Scientist: The target is addiction module toxin RelE from the Microgenomates group: MTTISFSKEAKKFLSKLNSADRNKIAKALKKISANPLVGEKLKGEYEGLFKLYAWPYRVIYGFEDTNKIVLVVTIGHRQGVYKK

The starting antibody Fv, numbered sequentially along each chain, is: VH: QVQLVESGGGVVQPGRSLRLSCAASGFTFSNYRMHWVRQAPGKGLEWVAVIKSDGSKKYYTDSVKGRFTISRDNSKNTLYLQMNTLRAEDTAVYYCARGPHYRQIFNRQALDVWGKGTTVTVSS VL: DIQMTQSPSSLSASVGDRVTITCRASQSVYDFLNWYQQKPGKAPKLLIYAADKLQSGVPSRFSGSGSGTDFTLTISSLQPEDFATYYCQQGLLALTTFGGGTKVEIK

Here is the predicted structure of the unmutated complex.
Amino acid sequence: MTTISFSKEAKKFLSKLNSADRNKIAKALKKISANPLVGEKLKGEYEGLFKLYAWPYRVIYGFEDTNKIVLVVTIGHRQGVYKK
Amino acid sequence: QVQLVESGGGVVQPGRSLRLSCAASGFTFSNYRMHWVRQAPGKGLEWVAVIKSDGSKKYYTDSVKGRFTISRDNSKNTLYLQMNTLRAEDTAVYYCARGPHYRQIFNRQALDVWGKGTTVTVSS
Amino acid sequence: DIQMTQSPSSLSASVGDRVTITCRASQSVYDFLNWYQQKPGKAPKLLIYAADKLQSGVPSRFSGSGSGTDFTLTISSLQPEDFATYYCQQGLLALTTFGGGTKVEIK
Repeated sequence: MTTISFSKEAKKFLSKLNSADRNKIAKALKKISANPLVGEKLKGEYEGLFKLYAWPYRVIYGFEDTNKIVLVVTIGHRQGVYKK
Repeated sequence: QVQLVESGGGVVQPGRSLRLSCAASGFTFSNYRMHWVRQAPGKGLEWVAVIKSDGSKKYYTDSVKGRFTISRDNSKNTLYLQMNTLRAEDTAVYYCARGPHYRQIFNRQALDVWGKGTTVTVSS
Repeated sequence: DIQMTQSPSSLSASVGDRVTITCRASQSVYDFLNWYQQKPGKAPKLLIYAADKLQSGVPSRFSGSGSGTDFTLTISSLQPEDFATYYCQQGLLALTTFGGGTKVEIK
């Protein structure tokens, strides 16, 4: 339905995960692909991006409605990826 | 022809006010984030402010918070910068710049159209 | 705020040279890094967005690379019209910031 694109950092993160953890991310990406607005809107300076949990990870993404593209900006352990 | 044209610059004394305008044409203005960027004489680019396409959110560089107000009138395709309590360090060429369409993600904060700028000089 | 550090601040080069300019962010901006060209007395022009995507109408001799904190603008064969000042800009945050610029001069 929607095309998923990955930042260079997100691709690298995925490449280091084992199959079980990669599957957790894949389930979250299916939800995002089915409904890109499913995630929590980020506020403040990160406005326009979304967060969806795939415990113990989280996915930060944006949605380009014109071309139906989701950009996965970063994937990381839920406590720290975009905090810095 | 996509075009941005700034106006309202001039020479003023410190503590006074100026209002800059930017007239947009050739695109659907209400779909785009809009920015002000300034450049002091002989210096680099300094981002000043941004406003969302619907005007609902505004962000400013620290040095202008509380003194400058960015605004827009989508019915007139015009961006504004109200500059109060002007200081000598506000002396610069002020550029109007078009940010991304509100639905775009890859060009987040990329400034693809610029005006020629309007000069503000603050001196005693 | 995210600080953007460019290097070098200036360089001299000849027509036909390969030129590289670097930009470092104080924290990750992922792929959200833009490059601009500015000629004296003129407004800046967007060259590269999202680290490595060429803006429409920009010659293919310009390219960008990097992600995270370290980014490079490359001009593969410098032309007379490329003598200008180049700026990077982080596009991650609403409080976007520019690098200090790199002036490319005729040798």

Colleague: All structures and binding effects here are computed and would need experimental confirmation.

Scientist: The first trial is VH K52→N + VL Y30→F + VL A94→Q + VL L95→Y. Does it at least match the starting design, our reference?

Colleague: No, it is predicted to fall short. VH K52 loses its salt bridge to target E47, and VL Y95 only grazes target E45. VL F30 keeps tyrosine's contacts, and VL Q94 adds a hydrogen bond to target E47's backbone. The lost charge pair may matter, but no mutation is isolated.

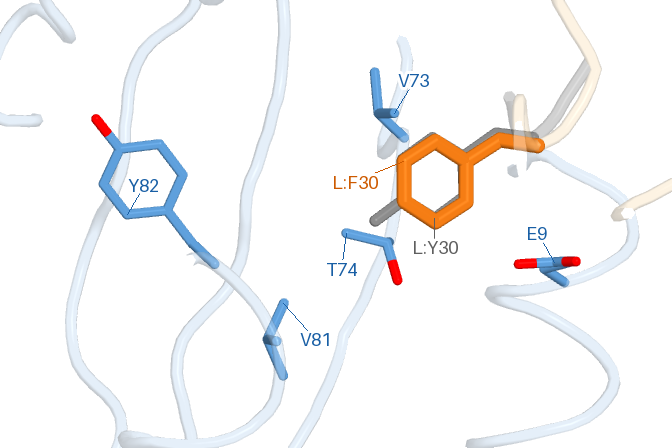
VL Y30→F near target E9, V73 and T74, with the old side chain gray, the new orange and target residues blue. Throughout, dashed lines are the polar contacts of just the one model drawn; a bond that most other predictions lack is treated as absent in the text.

Scientist: Is VL Y30→H deleterious to binding?

Colleague: Yes, predicted binding weakens. This CDR-L1 histidine still meets target E9, V73 and T74, and even hydrogen-bonds to E9. Farther away, however, VH Y59 loses target G44 and VH K52 loses its packing against target E47, perhaps because the fit shifts.

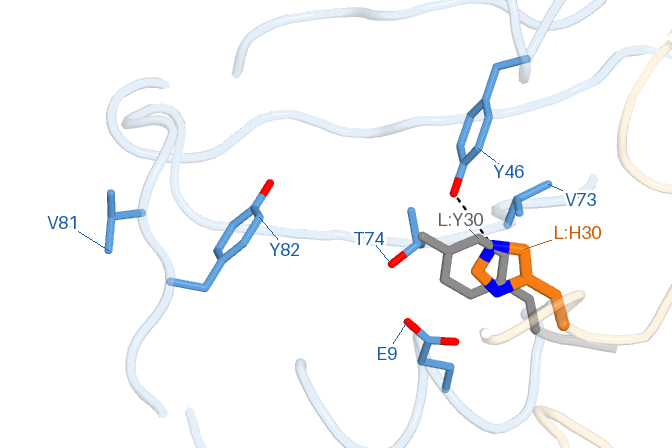
VL Y30→H with target E9, Y46, V73 and T74.

Scientist: Does VL F32→V make the association less stable?

Colleague: Yes, far less stable in the prediction. The CDR-L1 phenylalanine covers L71 and V73 on a target strand, and with valine no reliable complex emerges. Valine is probably too short to cover this hydrophobic patch.

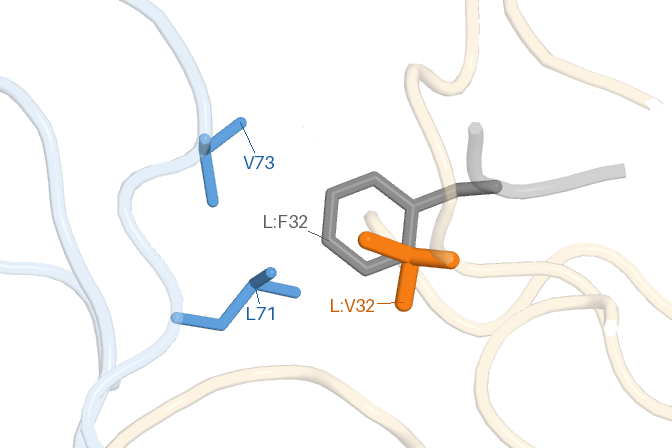
VL F32→V with target L71 and V73.

Scientist: Quick check on VH Y59→L + VH Q104→K + VL A51→W: gain, loss or wash?

Colleague: A predicted loss. VH K104 forms a salt bridge with target E64, and VL W51 rests against target K8. But VH L59 gives up tyrosine's hydrogen bond to target G44's backbone, and VL D52 loses its salt bridge to K8. The new contacts apparently don't compensate.

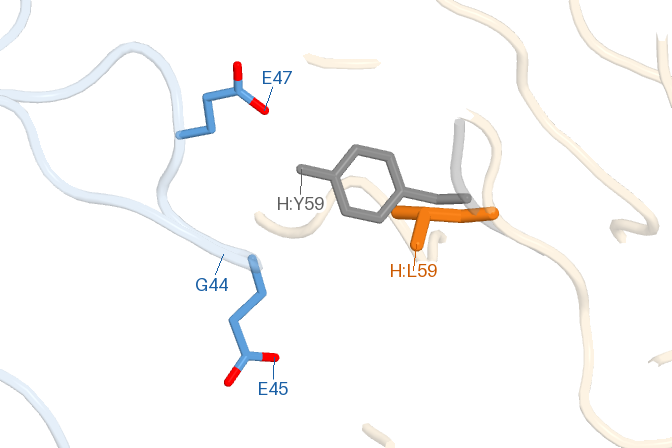
VH Y59→L with target G44, E45 and E47.

Scientist: I need something at least as good as the reference. Does VH H101→R clear that bar?

Colleague: Yes, it is predicted to surpass it by far and becomes the reference. This CDR-H3 histidine has no lasting target contact, whereas arginine makes a salt bridge with target D65 and a hydrogen bond to target T66. Its length and positive charge seem well suited to that acidic loop.

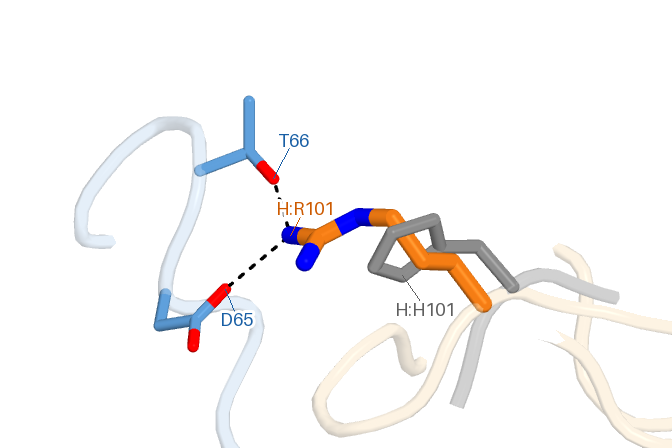
VH H101→R with target D65 and T66.

Scientist: Is VH F106→G + VL Y30→F + VL L92→A + VL L93→M harmful?

Colleague: Yes, severely, by the prediction. Glycine removes the VH F106 ring from target I69 and L71, and VL A92 only brushes target Y46, where leucine sits snugly. VL F30 trades target E9 for Y46, while VL M93 keeps leucine's partners. Lost hydrophobic bulk is a plausible cause.

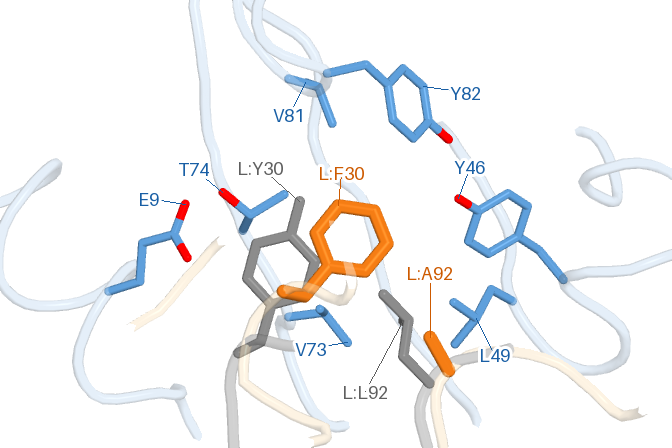
VL Y30→F + VL L92→A with target E9, Y46, V73 and T74.

Scientist: Does VH R103→Y destabilize the complex?

Colleague: No, predicted stability is about the same, so the reference stays. Tyrosine keeps the backbone hydrogen bond to target D65 and adds packing against target L37, F50 and F63. The contacts don't explain why that brings no gain.

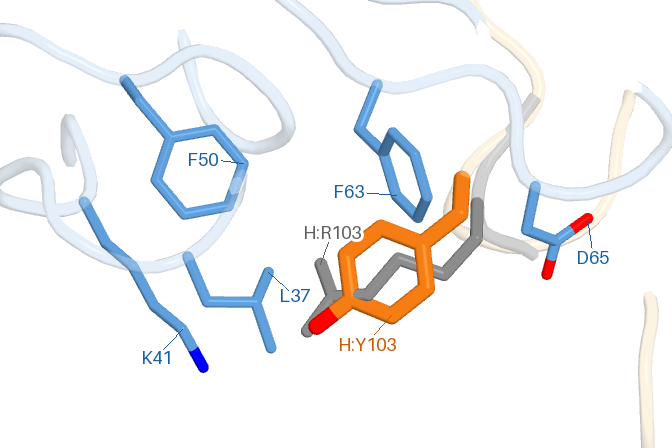
VH R103→Y with target L37, F50, F63 and D65.

Scientist: And VH N31→D + VH R103→Y + VL A94→P: gain, loss or wash?

Colleague: A large predicted loss. Here VH Y103 lies against target T66 instead, and VH R101 loses its salt bridge to target D65. Proline, lacking an amide hydrogen, drops VL A94's backbone bond to target E45. VH position 31 makes no stable contact either way. A displaced CDR-H3 may be responsible.

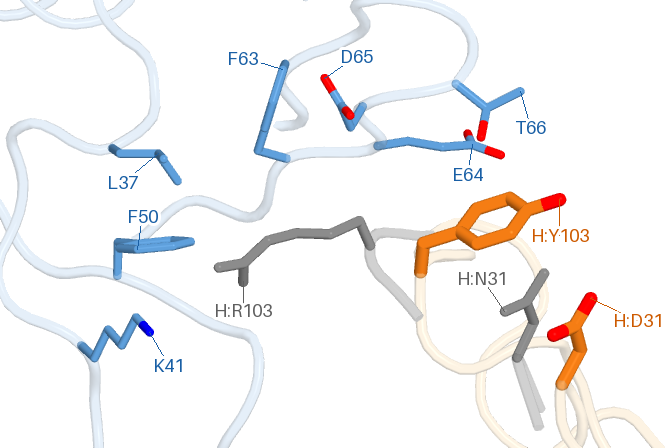
VH R103→Y + VH N31→D with target L37, F50, F63, D65 and T66.

Scientist: Does VH Y102→E + VH R103→Y + VL D31→E hold up against the reference?

Colleague: Yes, it is predicted to surpass it, and all three carry forward. VH Y103 again reaches target L37, F50 and F63, and VL E31 keeps aspartate's contacts with target S7 and K8. Yet VH E102 sits near the like-charged target E47, and VL D52 and S67 lose K8, so the contacts leave the gain unexplained.

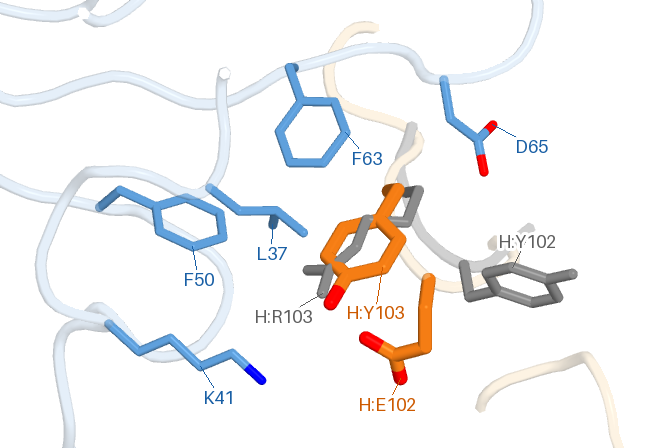
VH R103→Y + VH Y102→E with target L37, K41, F50, F63 and D65.

Scientist: Is VH R33→K + VH I105→V + VH N107→R + VL A94→P deleterious?

Colleague: No, it is predicted to be advantageous and becomes the reference. VH V105 keeps isoleucine's contacts and adds a backbone hydrogen bond to target F63, while VH E102 leaves target E47 for a salt bridge with target K41. VH R107 only skims target E64. These changes may outweigh losing VH R33's salt bridge to E47 and VL A94's backbone bond to target E45.

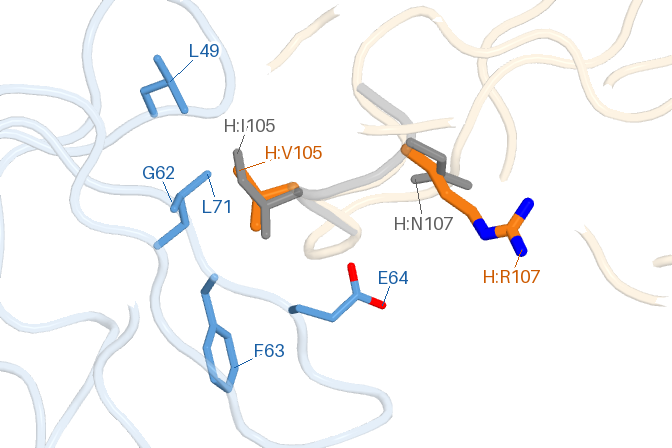
VH I105→V + VH N107→R with target L49, G62, F63, E64 and L71.

Scientist: Does VH Y59→T + VL S28→G + VL Y30→N weaken the association?

Colleague: No, predicted stability is about the same, and the reference stays. VH T59 and VL G28 lose hydrogen bonds to target G44 and E9, respectively. VL N30 bonds to target E9 and V73's backbone, and VH K33 pairs with target E47, possibly balancing the losses.

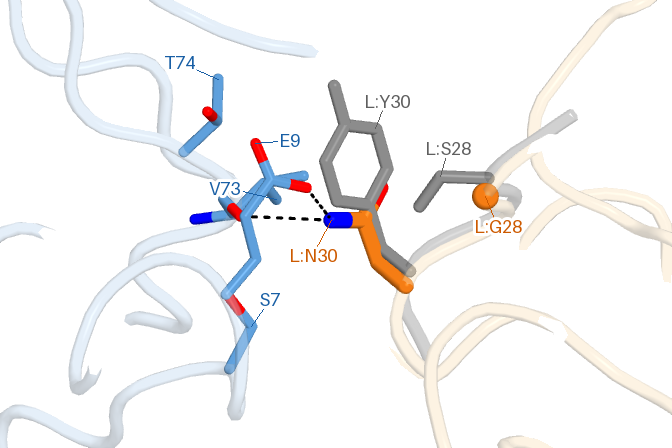
VL Y30→N + VL S28→G with target S7, E9, V73 and T74.

Scientist: Gain, loss or wash for VH K57→R + VH Q104→T + VL Y30→S?

Colleague: A large loss, as modelled. VL S30 hardly reaches target E9 and V73, offering neither tyrosine's packing nor asparagine's hydrogen bonds. VH R57 stays marginal, and VH T104 settles against target E64 while neighboring VH V105 loses its backbone bond to target F63. Either site could contribute.

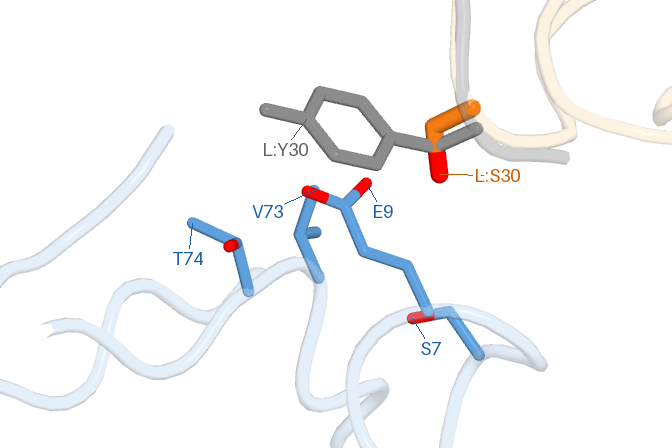
VL Y30→S with target S7, E9, V73 and T74.

Scientist: Is VH R101→Y + VH Y103→W + VL Y30→I + VL E31→Y at least as good as the reference?

Colleague: No, it is predicted to fall far short, with no dependable binding arrangement. Tyrosine cannot reproduce VH R101's salt bridge to target D65, a likely cost, but the other three mutations also replace contacting residues.

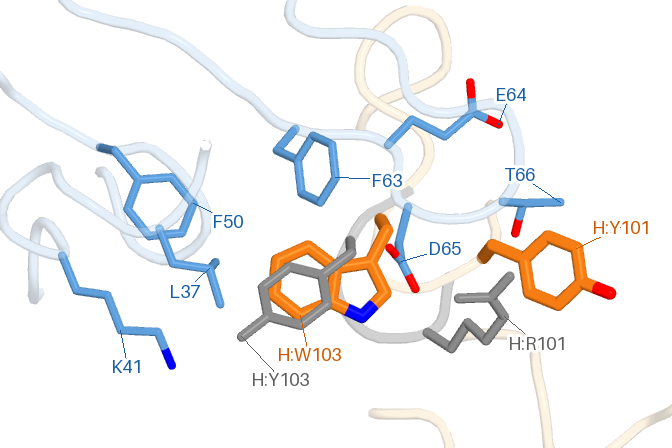
VH Y103→W + VH R101→Y with target L37, F50, F63, D65 and T66.

Scientist: Does VH K57→L + VH Y59→T + VH F106→L + VH R108→P hurt binding?

Colleague: Yes, heavily in the prediction, and again the complex cannot be placed reliably. In the reference, VH R108 hydrogen-bonds to the backbone of target E45 and E47, and VH F106 covers target I69 and L71. Proline cannot donate those bonds and may distort CDR-H3, though the blame can't be apportioned.

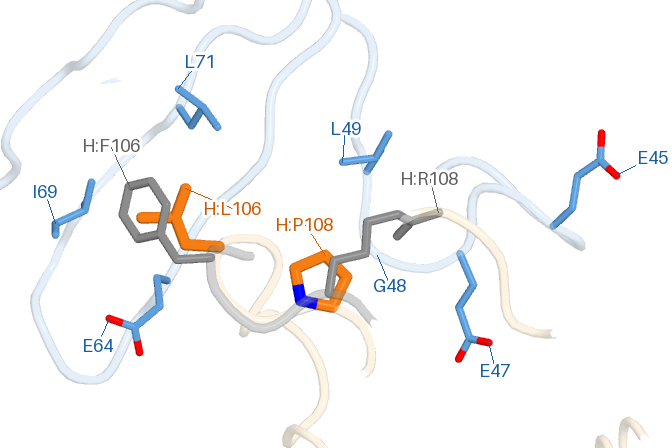
VH F106→L + VH R108→P with target E45, E47, L49, I69 and L71.

Scientist: Does VH Q104→G make the association less stable?

Colleague: Yes, it is predicted to. Both residues touch target F63 and E64 only lightly, so contacts explain little. Glycine might make CDR-H3 too flexible.

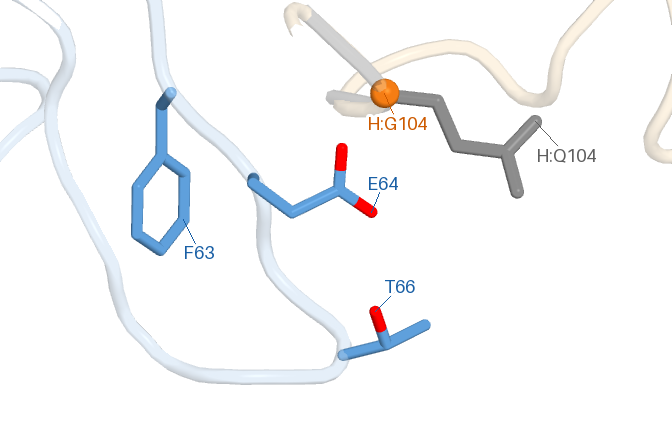
VH Q104→G with target F63, E64 and T66.

Scientist: Which design is best overall?

Colleague: The one from the tenth trial, predicted to bind far better than the start. It carries VH R33→K + VH H101→R + VH Y102→E + VH R103→Y + VH I105→V + VH N107→R + VL D31→E + VL A94→P: VH: QVQLVESGGGVVQPGRSLRLSCAASGFTFSNYKMHWVRQAPGKGLEWVAVIKSDGSKKYYTDSVKGRFTISRDNSKNTLYLQMNTLRAEDTAVYYCARGPREYQVFRRQALDVWGKGTTVTVSS VL: DIQMTQSPSSLSASVGDRVTITCRASQSVYEFLNWYQQKPGKAPKLLIYAADKLQSGVPSRFSGSGSGTDFTLTISSLQPEDFATYYCQQGLLPLTTFGGGTKVEIK

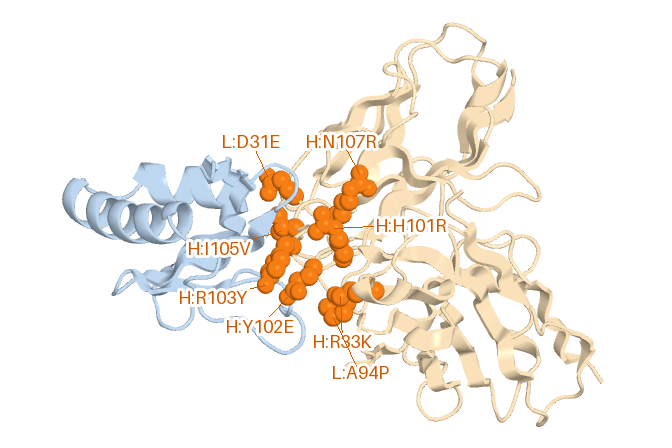
The final complex, with the target pale blue, the binder pale orange and side chains changed from the start as orange spheres.

Scientist: What does this target want from a binder?

Colleague: The predictions favor arginine at VH 101 facing target D65, the clearest single gain, and phenylalanine at VL 32 over target L71 and V73. The best model also uses hydrophobic VH V105 and F106 around target L71, VL L92 against target Y46, and VH R108 bonding to the target's E45–E47 backbone. VH K52 and E102 supply opposite charges for target E47 and K41.

VH 103 accepts arginine or tyrosine. VL 30 favors tyrosine, though asparagine is tolerated in one combination. The predictions argue against shrinking VL F32, placing histidine at VL 30 or glycine at VH 104 and, on evidence from combined mutations only, replacing VH K52, F106 or R108.